# Substitutions in a minibinder against a Zooshikella Dabb family protein

Target, a Dabb family protein from Zooshikella: MVCHIVLLKCKSAITKQETLQLESALVSLEGKIPGLRQVIFNKNISPEGKQQGFTHGFYMMFENLAARDVYLTHPEHQQVKPFIRQVLADEPEAILVIDL

Starting binder, 77 residues: MSKQELVEILENVLEQNAEFMSPEFVVEFAKLVREFRNSGKSLDEVFEKYERKMEAKGKKNSVRFLRQLHMILKAAQ

Here is the predicted structure of the unmutated complex.
Amino acid sequence: MVCHIVLLKCKSAITKQETLQLESALVSLEGKIPGLRQVIFNKNISPEGKQQGFTHGFYMMFENLAARDVYLTHPEHQQVKPFIRQVLADEPEAILVIDL
Amino acid sequence: MSKQELVEILENVLEQNAEFMSPEFVVEFAKLVREFRNSGKSLDEVFEKYERKMEAKGKKNSVRFLRQLHMILKAAQ
């Protein structure tokens, strides 16, 4: 299993509609991407004050590295990117991507 | 997690995140990875060094990125 983790610094003016659009786009990938087992998106609800400005996040659980690699070049991956760009803060280092 | 596994994770982070980083931070993050790979320094030592370096340059977004990544890697060990 490979956990694809993405943390986002979202713009302060993000709306509920924008949040729901992004969540829907992400969750819809289940069943479209071979080897993608789970997609979770949420606000960063950590109580410890250690968010470092990353207000939202999602993760995807892949069966293996090959499935993760297929996702990274998949047309459905490209269709999620505009929804991320719409909500992302206009600053460098606003996204952190890590695979574990 | 082994050092080799951590190096591979950091190299992947560089590859996947470079387009979202400032050009200066791409260079500095690459130096962080190279130093961790080629020296006997711990993960904590290299992260603390580059956090201080970026903080001294006033690169607050880079510092927060490094702190968040560092916390994730520590939690994964």

The site centers on the target's C-terminal strand, I95 to L100, and the preceding loop, E91 to E93. It extends to L7, K9 and the stretch from K50 to F54. The binder approaches mainly with helices 1 and 4. All structures and binding changes here are computed, not measured. Each mutant carries one binder substitution and is compared with the current lead, initially the starting binder.

## 1. N61F

Binder N61, in helix 4, only grazes target K9, E91, P92 and E93. The N61F mutant is predicted to bind far worse. No reliable pose emerges, so its contacts are unknown; a bulky ring may be ill suited to this largely charged patch.

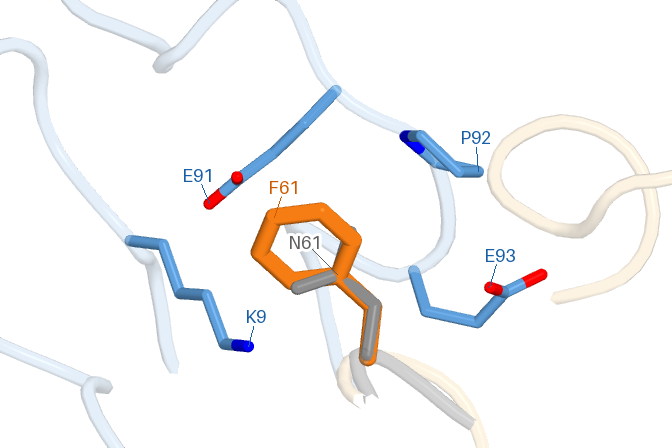
N61F overlaid on the earlier design's pose, with the old side chain gray, the new one orange and target K9, E91, P92 and E93 blue. Throughout, dashed lines are the polar contacts of just the one model drawn; the text counts only contacts that most of the models share.

## 2. Q68M

Binder Q68, in helix 4, packs against target L7, Q52, F54 and L96 and hydrogen-bonds to the backbone of K50 and Q51. With Q68M, predicted recognition improves, and this mutant becomes the current lead. Methionine gives up the hydrogen bonds, keeps the packing and adds Q51, while binder L73 loses target I98. The gain plausibly comes from removing a polar amide from hydrophobic surroundings.

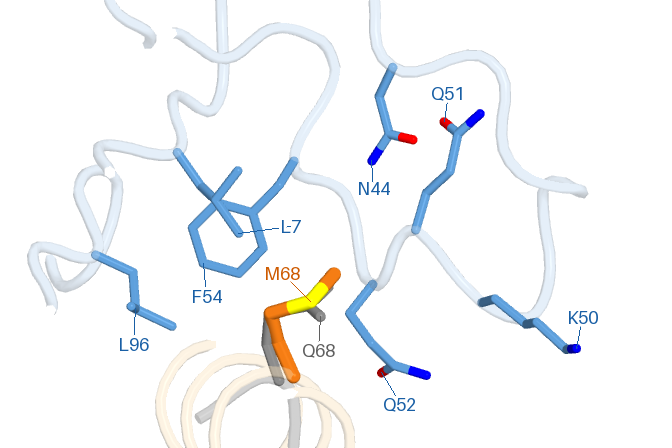
Q68M among target L7, K50, Q51, Q52, F54 and L96.

## 3. I9Y

Binder I9, in helix 1, rests on target I98 and L100. The outcome of I9Y is a large predicted loss of binding. Tyrosine keeps L100 and hydrogen-bonds to the D99 backbone, but both it and binder V13 lose I98. The ring probably disrupts close aliphatic packing along the strand.

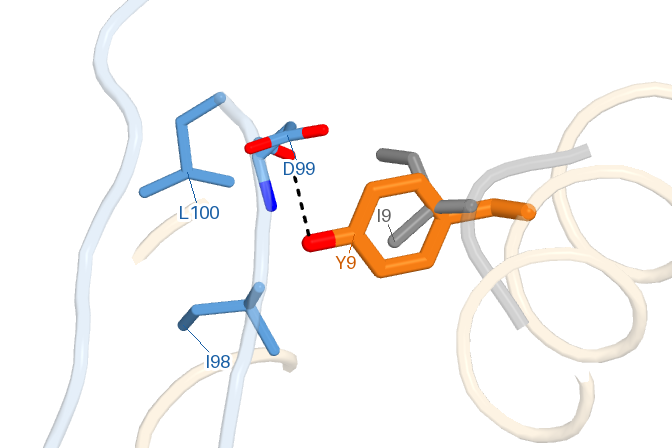
I9Y beside target I98, D99 and L100.

## 4. S22T

Binder S22, in the loop after helix 1, hydrogen-bonds through its backbone to target E93. What follows from S22T is impaired binding in the model. Threonine retains that bond and adds packing on target P92, and binder I72 gains target L96. These contacts do not explain the loss.

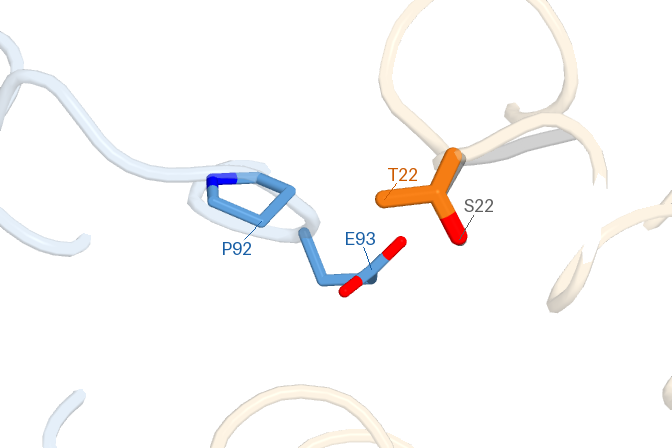
S22T near target P92 and E93.

## 5. M21N

Binder M21, in the same loop, makes only marginal contact with target E93. With M21N, predicted binding deteriorates. Asparagine packs against E93, and binder S22, N61 and I72 gain contacts with target E93, P92 and L96, respectively. Again the contacts leave the loss unexplained.

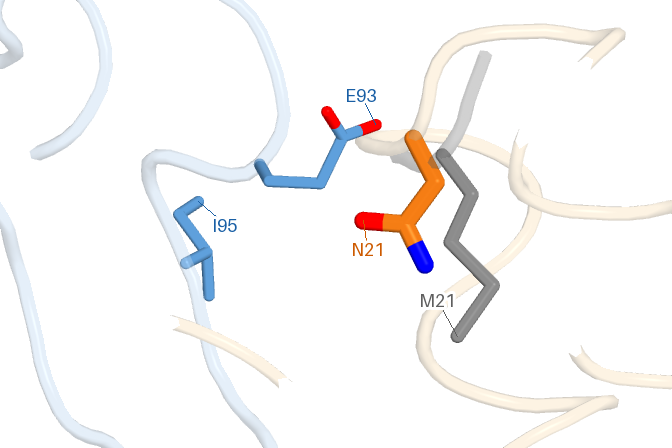
M21N near target E93 and I95.

## 6. M71N

Binder M71, in helix 4, lies against target K50 and Q52. M71N greatly loosens the binder's modelled grip. Asparagine scarcely reaches K50 and loses Q52, although binder I72 gains target L96. A long nonpolar side chain probably covers the aliphatic stems of K50 and Q52 better than a short amide can.

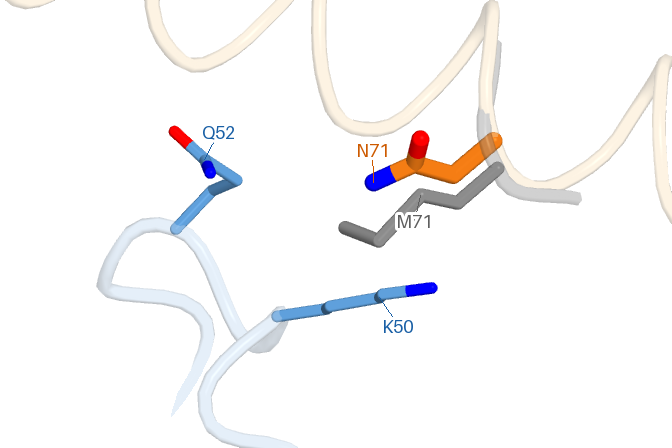
M71N facing target K50 and Q52.

## 7. I9H

Binder I9 spans target I98 and L100 in the current lead. The I9H mutant is predicted to bind worse, though the drop is smaller than for I9Y. Like tyrosine, histidine keeps L100 and hydrogen-bonds to the D99 backbone but leaves I98. The polar bond apparently fails to compensate for the lost hydrophobic contact.

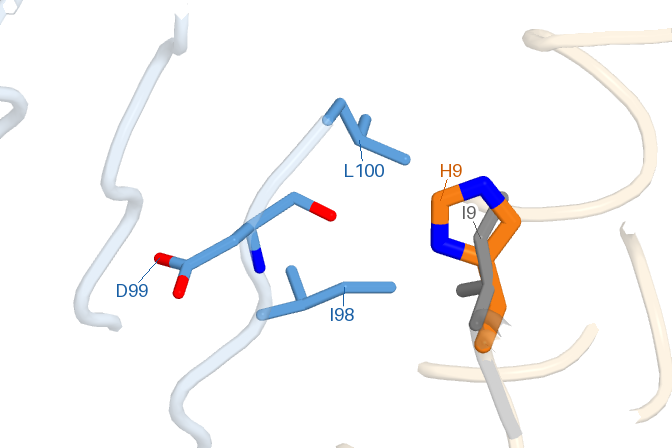
I9H beside target I98, D99 and L100.

## 8. R64H

Binder R64, in helix 4, packs against target Q52. With R64H, recognition is expected to continue essentially unaltered, and the current lead stands. Histidine keeps Q52 and hydrogen-bonds to target K9, while binder N61 gains a bond to the target P92 backbone. Arginine thus seems dispensable, but the added bonds bring no clear benefit.

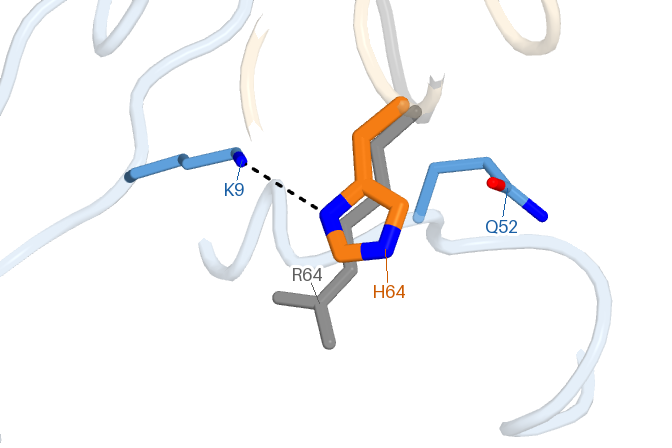
R64H with target K9 and Q52.

## 9. F65I

Binder F65, in helix 4, sits on target E93 and L96. The outcome of F65I is a steep fall in predicted binding. Isoleucine keeps both contacts and adds target F54, and binder L69 gains target I98. However, binder S62 loses its hydrogen bond to E93, F25 loses its packing there, and M71 loses target Q52. The phenyl ring may support the arrangement of its neighbors.

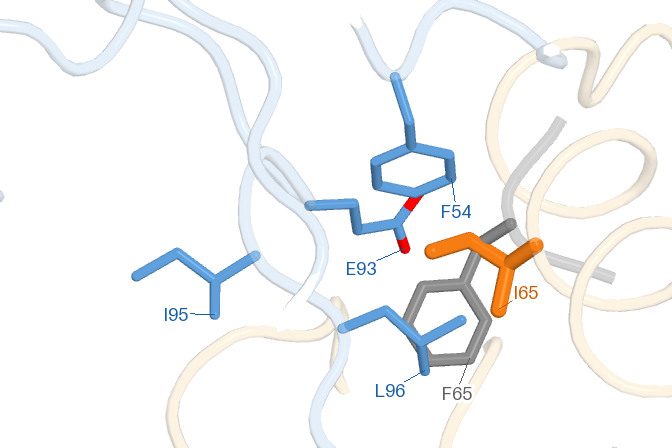
F65I among target F54, E93, I95 and L96.

## 10. F20Y

Binder F20, in helix 1, packs on target I95 and shares a backbone-to-backbone hydrogen bond with E93. F20Y has no net effect on computed binding and is not retained. Both interactions persist, suggesting that the ring serves as before and the added hydroxyl is simply accommodated.

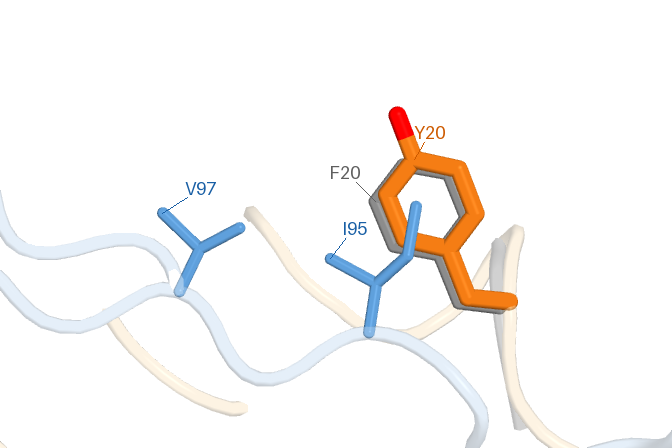
F20Y next to target I95 and V97.

## 11. F65V

The ring of binder F65 contacts target E93 and L96. With F65V, predicted binding deteriorates sharply. Valine still touches both, and binder M21, S22 and L69 gain contacts, but binder I9 loses target I98. As with F65I, the hydrogen bond from binder S62 to E93 disappears. A smaller, β-branched side chain probably cannot fill the ring's space.

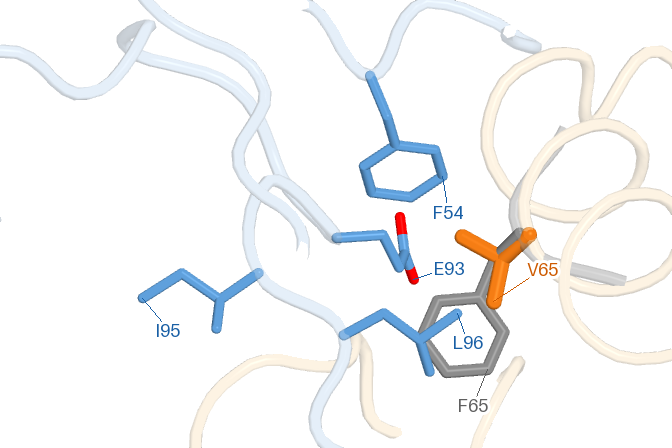
F65V among target F54, E93, I95 and L96.

## 12. R64Q

Binder R64 still rests against target Q52. R64Q tightens the modelled grip, and this mutant, which also carries Q68M, becomes the current lead. Glutamine keeps Q52 and both packs against and hydrogen-bonds to target K9. Removing a positive charge near lysine may help. Yet histidine also bonds to K9 without a gain, so the flexible amide's fit probably matters too.

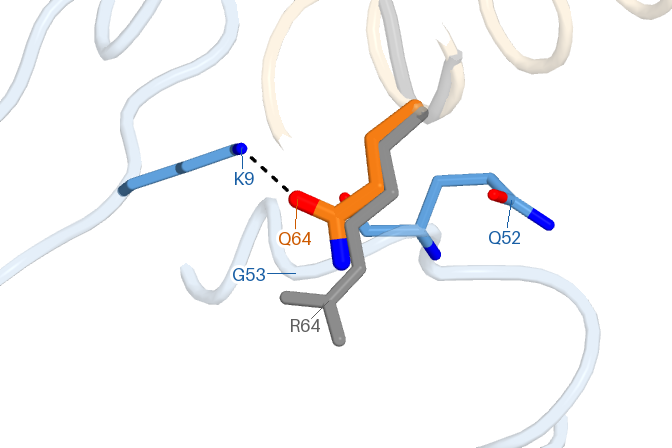
R64Q with target K9, Q52 and G53.

## 13. Q4E

Binder Q4, early in helix 1, has no persistent target contact. The Q4E mutant is predicted to bind about as well, and the current lead stands. Glutamate likewise makes no lasting contact, so the new charge is probably too distant to matter.

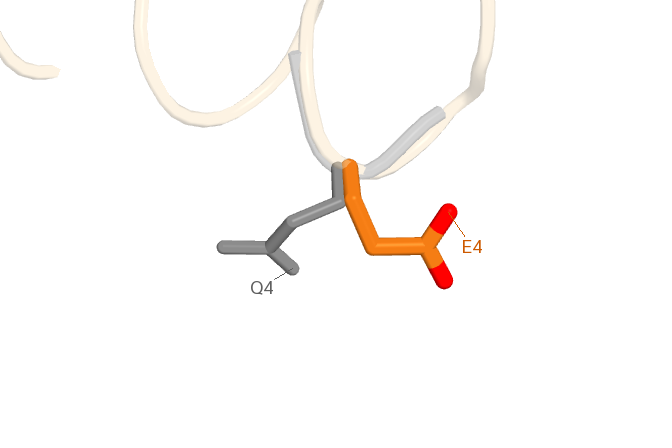
Q4E, with no target residue near enough to draw.

## 14. I9A

Binder I9 covers target I98 and L100. With I9A, predicted recognition weakens. Alanine maintains no target contact, presumably because its methyl group cannot reach these hydrophobic side chains.

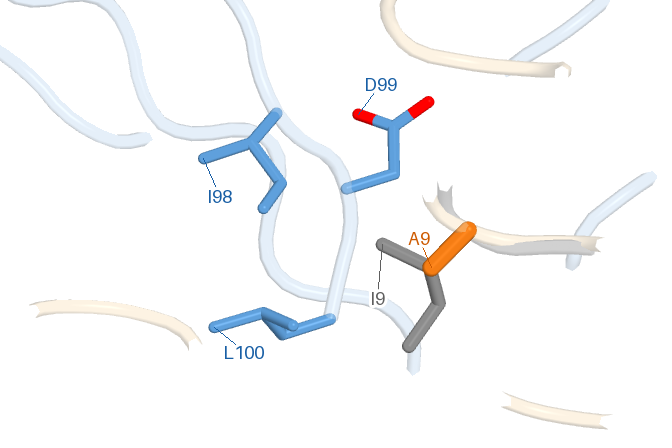
I9A beside target I98, D99 and L100.

## 15. M68A

Binder M68 nestles among target L7, Q51, Q52, F54 and L96. The outcome of M68A is no real change in predicted binding, and methionine stays. Alanine touches only Q52 and F54. This tolerance suggests that the Q68M gain owes more to removing glutamine than to filling the pocket.

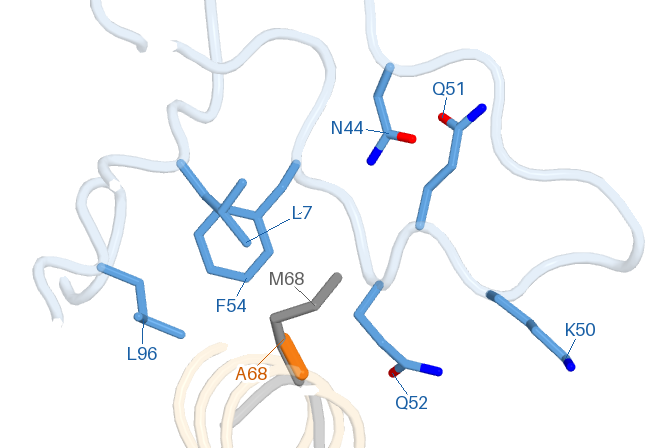
M68A among target L7, Q51, Q52, F54 and L96.

## 16. L69V

Binder L69, in helix 4, lightly brushes target L96 and I98. L69V has no net effect on modelled binding and is not carried forward. Valine packs on L96, while binder Q64 loses its packing on target K9. A smaller hydrophobic residue appears sufficient here.

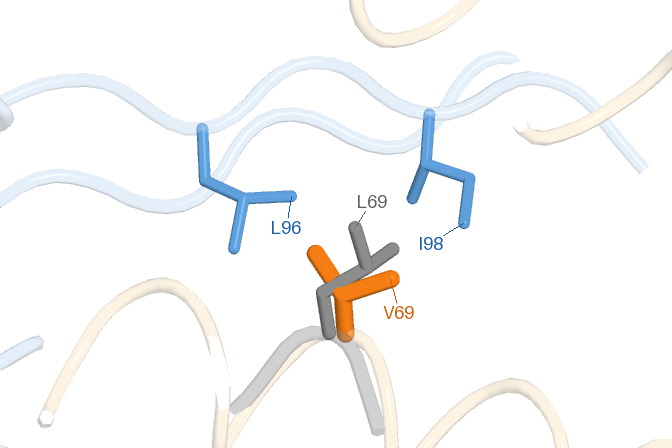
L69V near target L96 and I98.

## 17. L69Q

Binder L69 lies at the edge of contact with target L96 and I98. With L69Q, predicted binding falls steeply. The mutant has no dependable pose from which to read contacts. Since valine is tolerated, polarity is the likely problem, either beside the hydrophobic strand or within the binder's own fold.

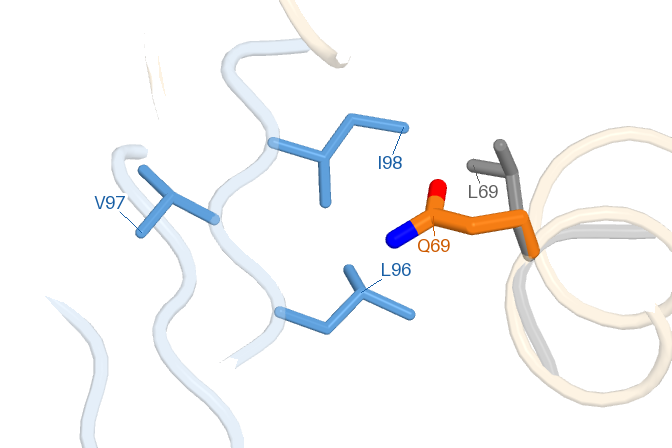
L69Q overlaid on the earlier design's pose, near target L96, V97 and I98.

## 18. R67K

Binder R67, in helix 4, leans on target Q52. R67K leaves the predicted grip about as it was, and arginine stays. Lysine makes the same contact, consistent with the two long, basic side chains being interchangeable here.

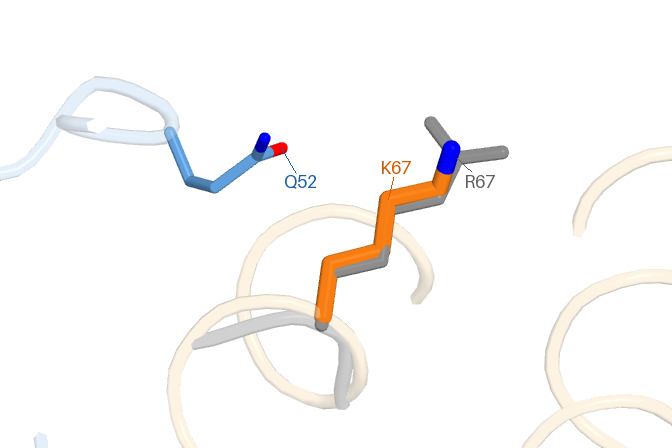
R67K against target Q52.

## 19. I9V

Binder I9 packs against target I98 and L100. The I9V mutant is predicted to bind about the same and is not adopted. Valine loses L100 but keeps I98. Tyrosine, histidine and alanine all lose I98 and fare worse, so it appears to be the more important partner.

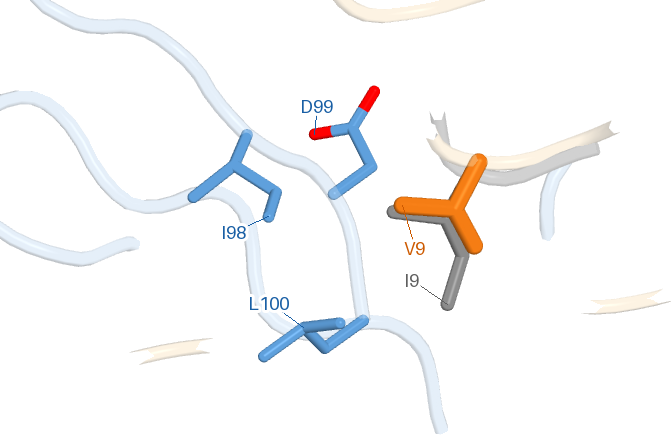
I9V beside target I98, D99 and L100.

## What the predictions favor

The best design overall combines Q68M and R64Q. It has a confidently modelled interface and is predicted to bind far better than the starting binder.

Final binder: MSKQELVEILENVLEQNAEFMSPEFVVEFAKLVREFRNSGKSLDEVFEKYERKMEAKGKKNSVQFLRMLHMILKAAQ

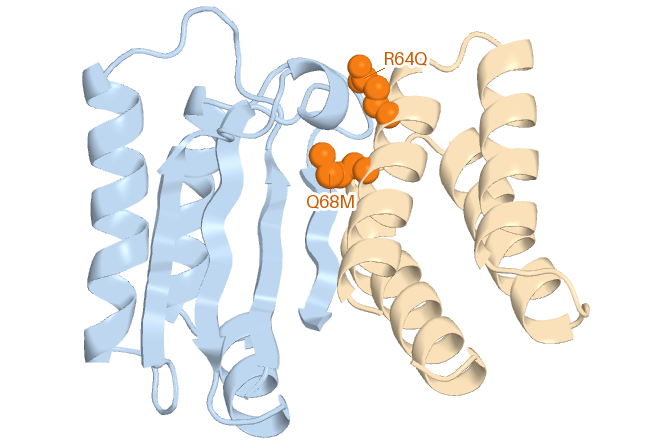
The final complex, with the target pale blue, the binder pale orange and the substituted side chains M68 and Q64 as orange spheres.

The predictions favor hydrophobic cover for the target's C-terminal strand. Binder position 9 suits isoleucine or valine reaching target I98, which binder V13 and I72 also contact. Position 65 favors phenylalanine over target E93 and L96, position 69 leucine or valine, and position 20 accepts phenylalanine or tyrosine on target I95. Near target F54, binder position 68 prefers a nonpolar residue, long or short, while methionine at 71 covers target K50.

Polar contacts border this core. Glutamine is favored at binder position 64, beside target K9 and Q52, and position 67 accepts arginine or lysine. Binder N61 bonds to target K9 and P92, and binder F20, S22 and S62 bond to target E93. Binder Q16 and N17, neither varied here, bond to target D99 and the V97 backbone, respectively.

The predictions disfavor tyrosine, histidine or alanine at binder position 9, phenylalanine at 61, β-branched residues at 65, short or polar replacements such as asparagine at 71, and glutamine at 68 or 69. The loop substitutions M21N and S22T are also best avoided: both add contacts yet lower predicted binding.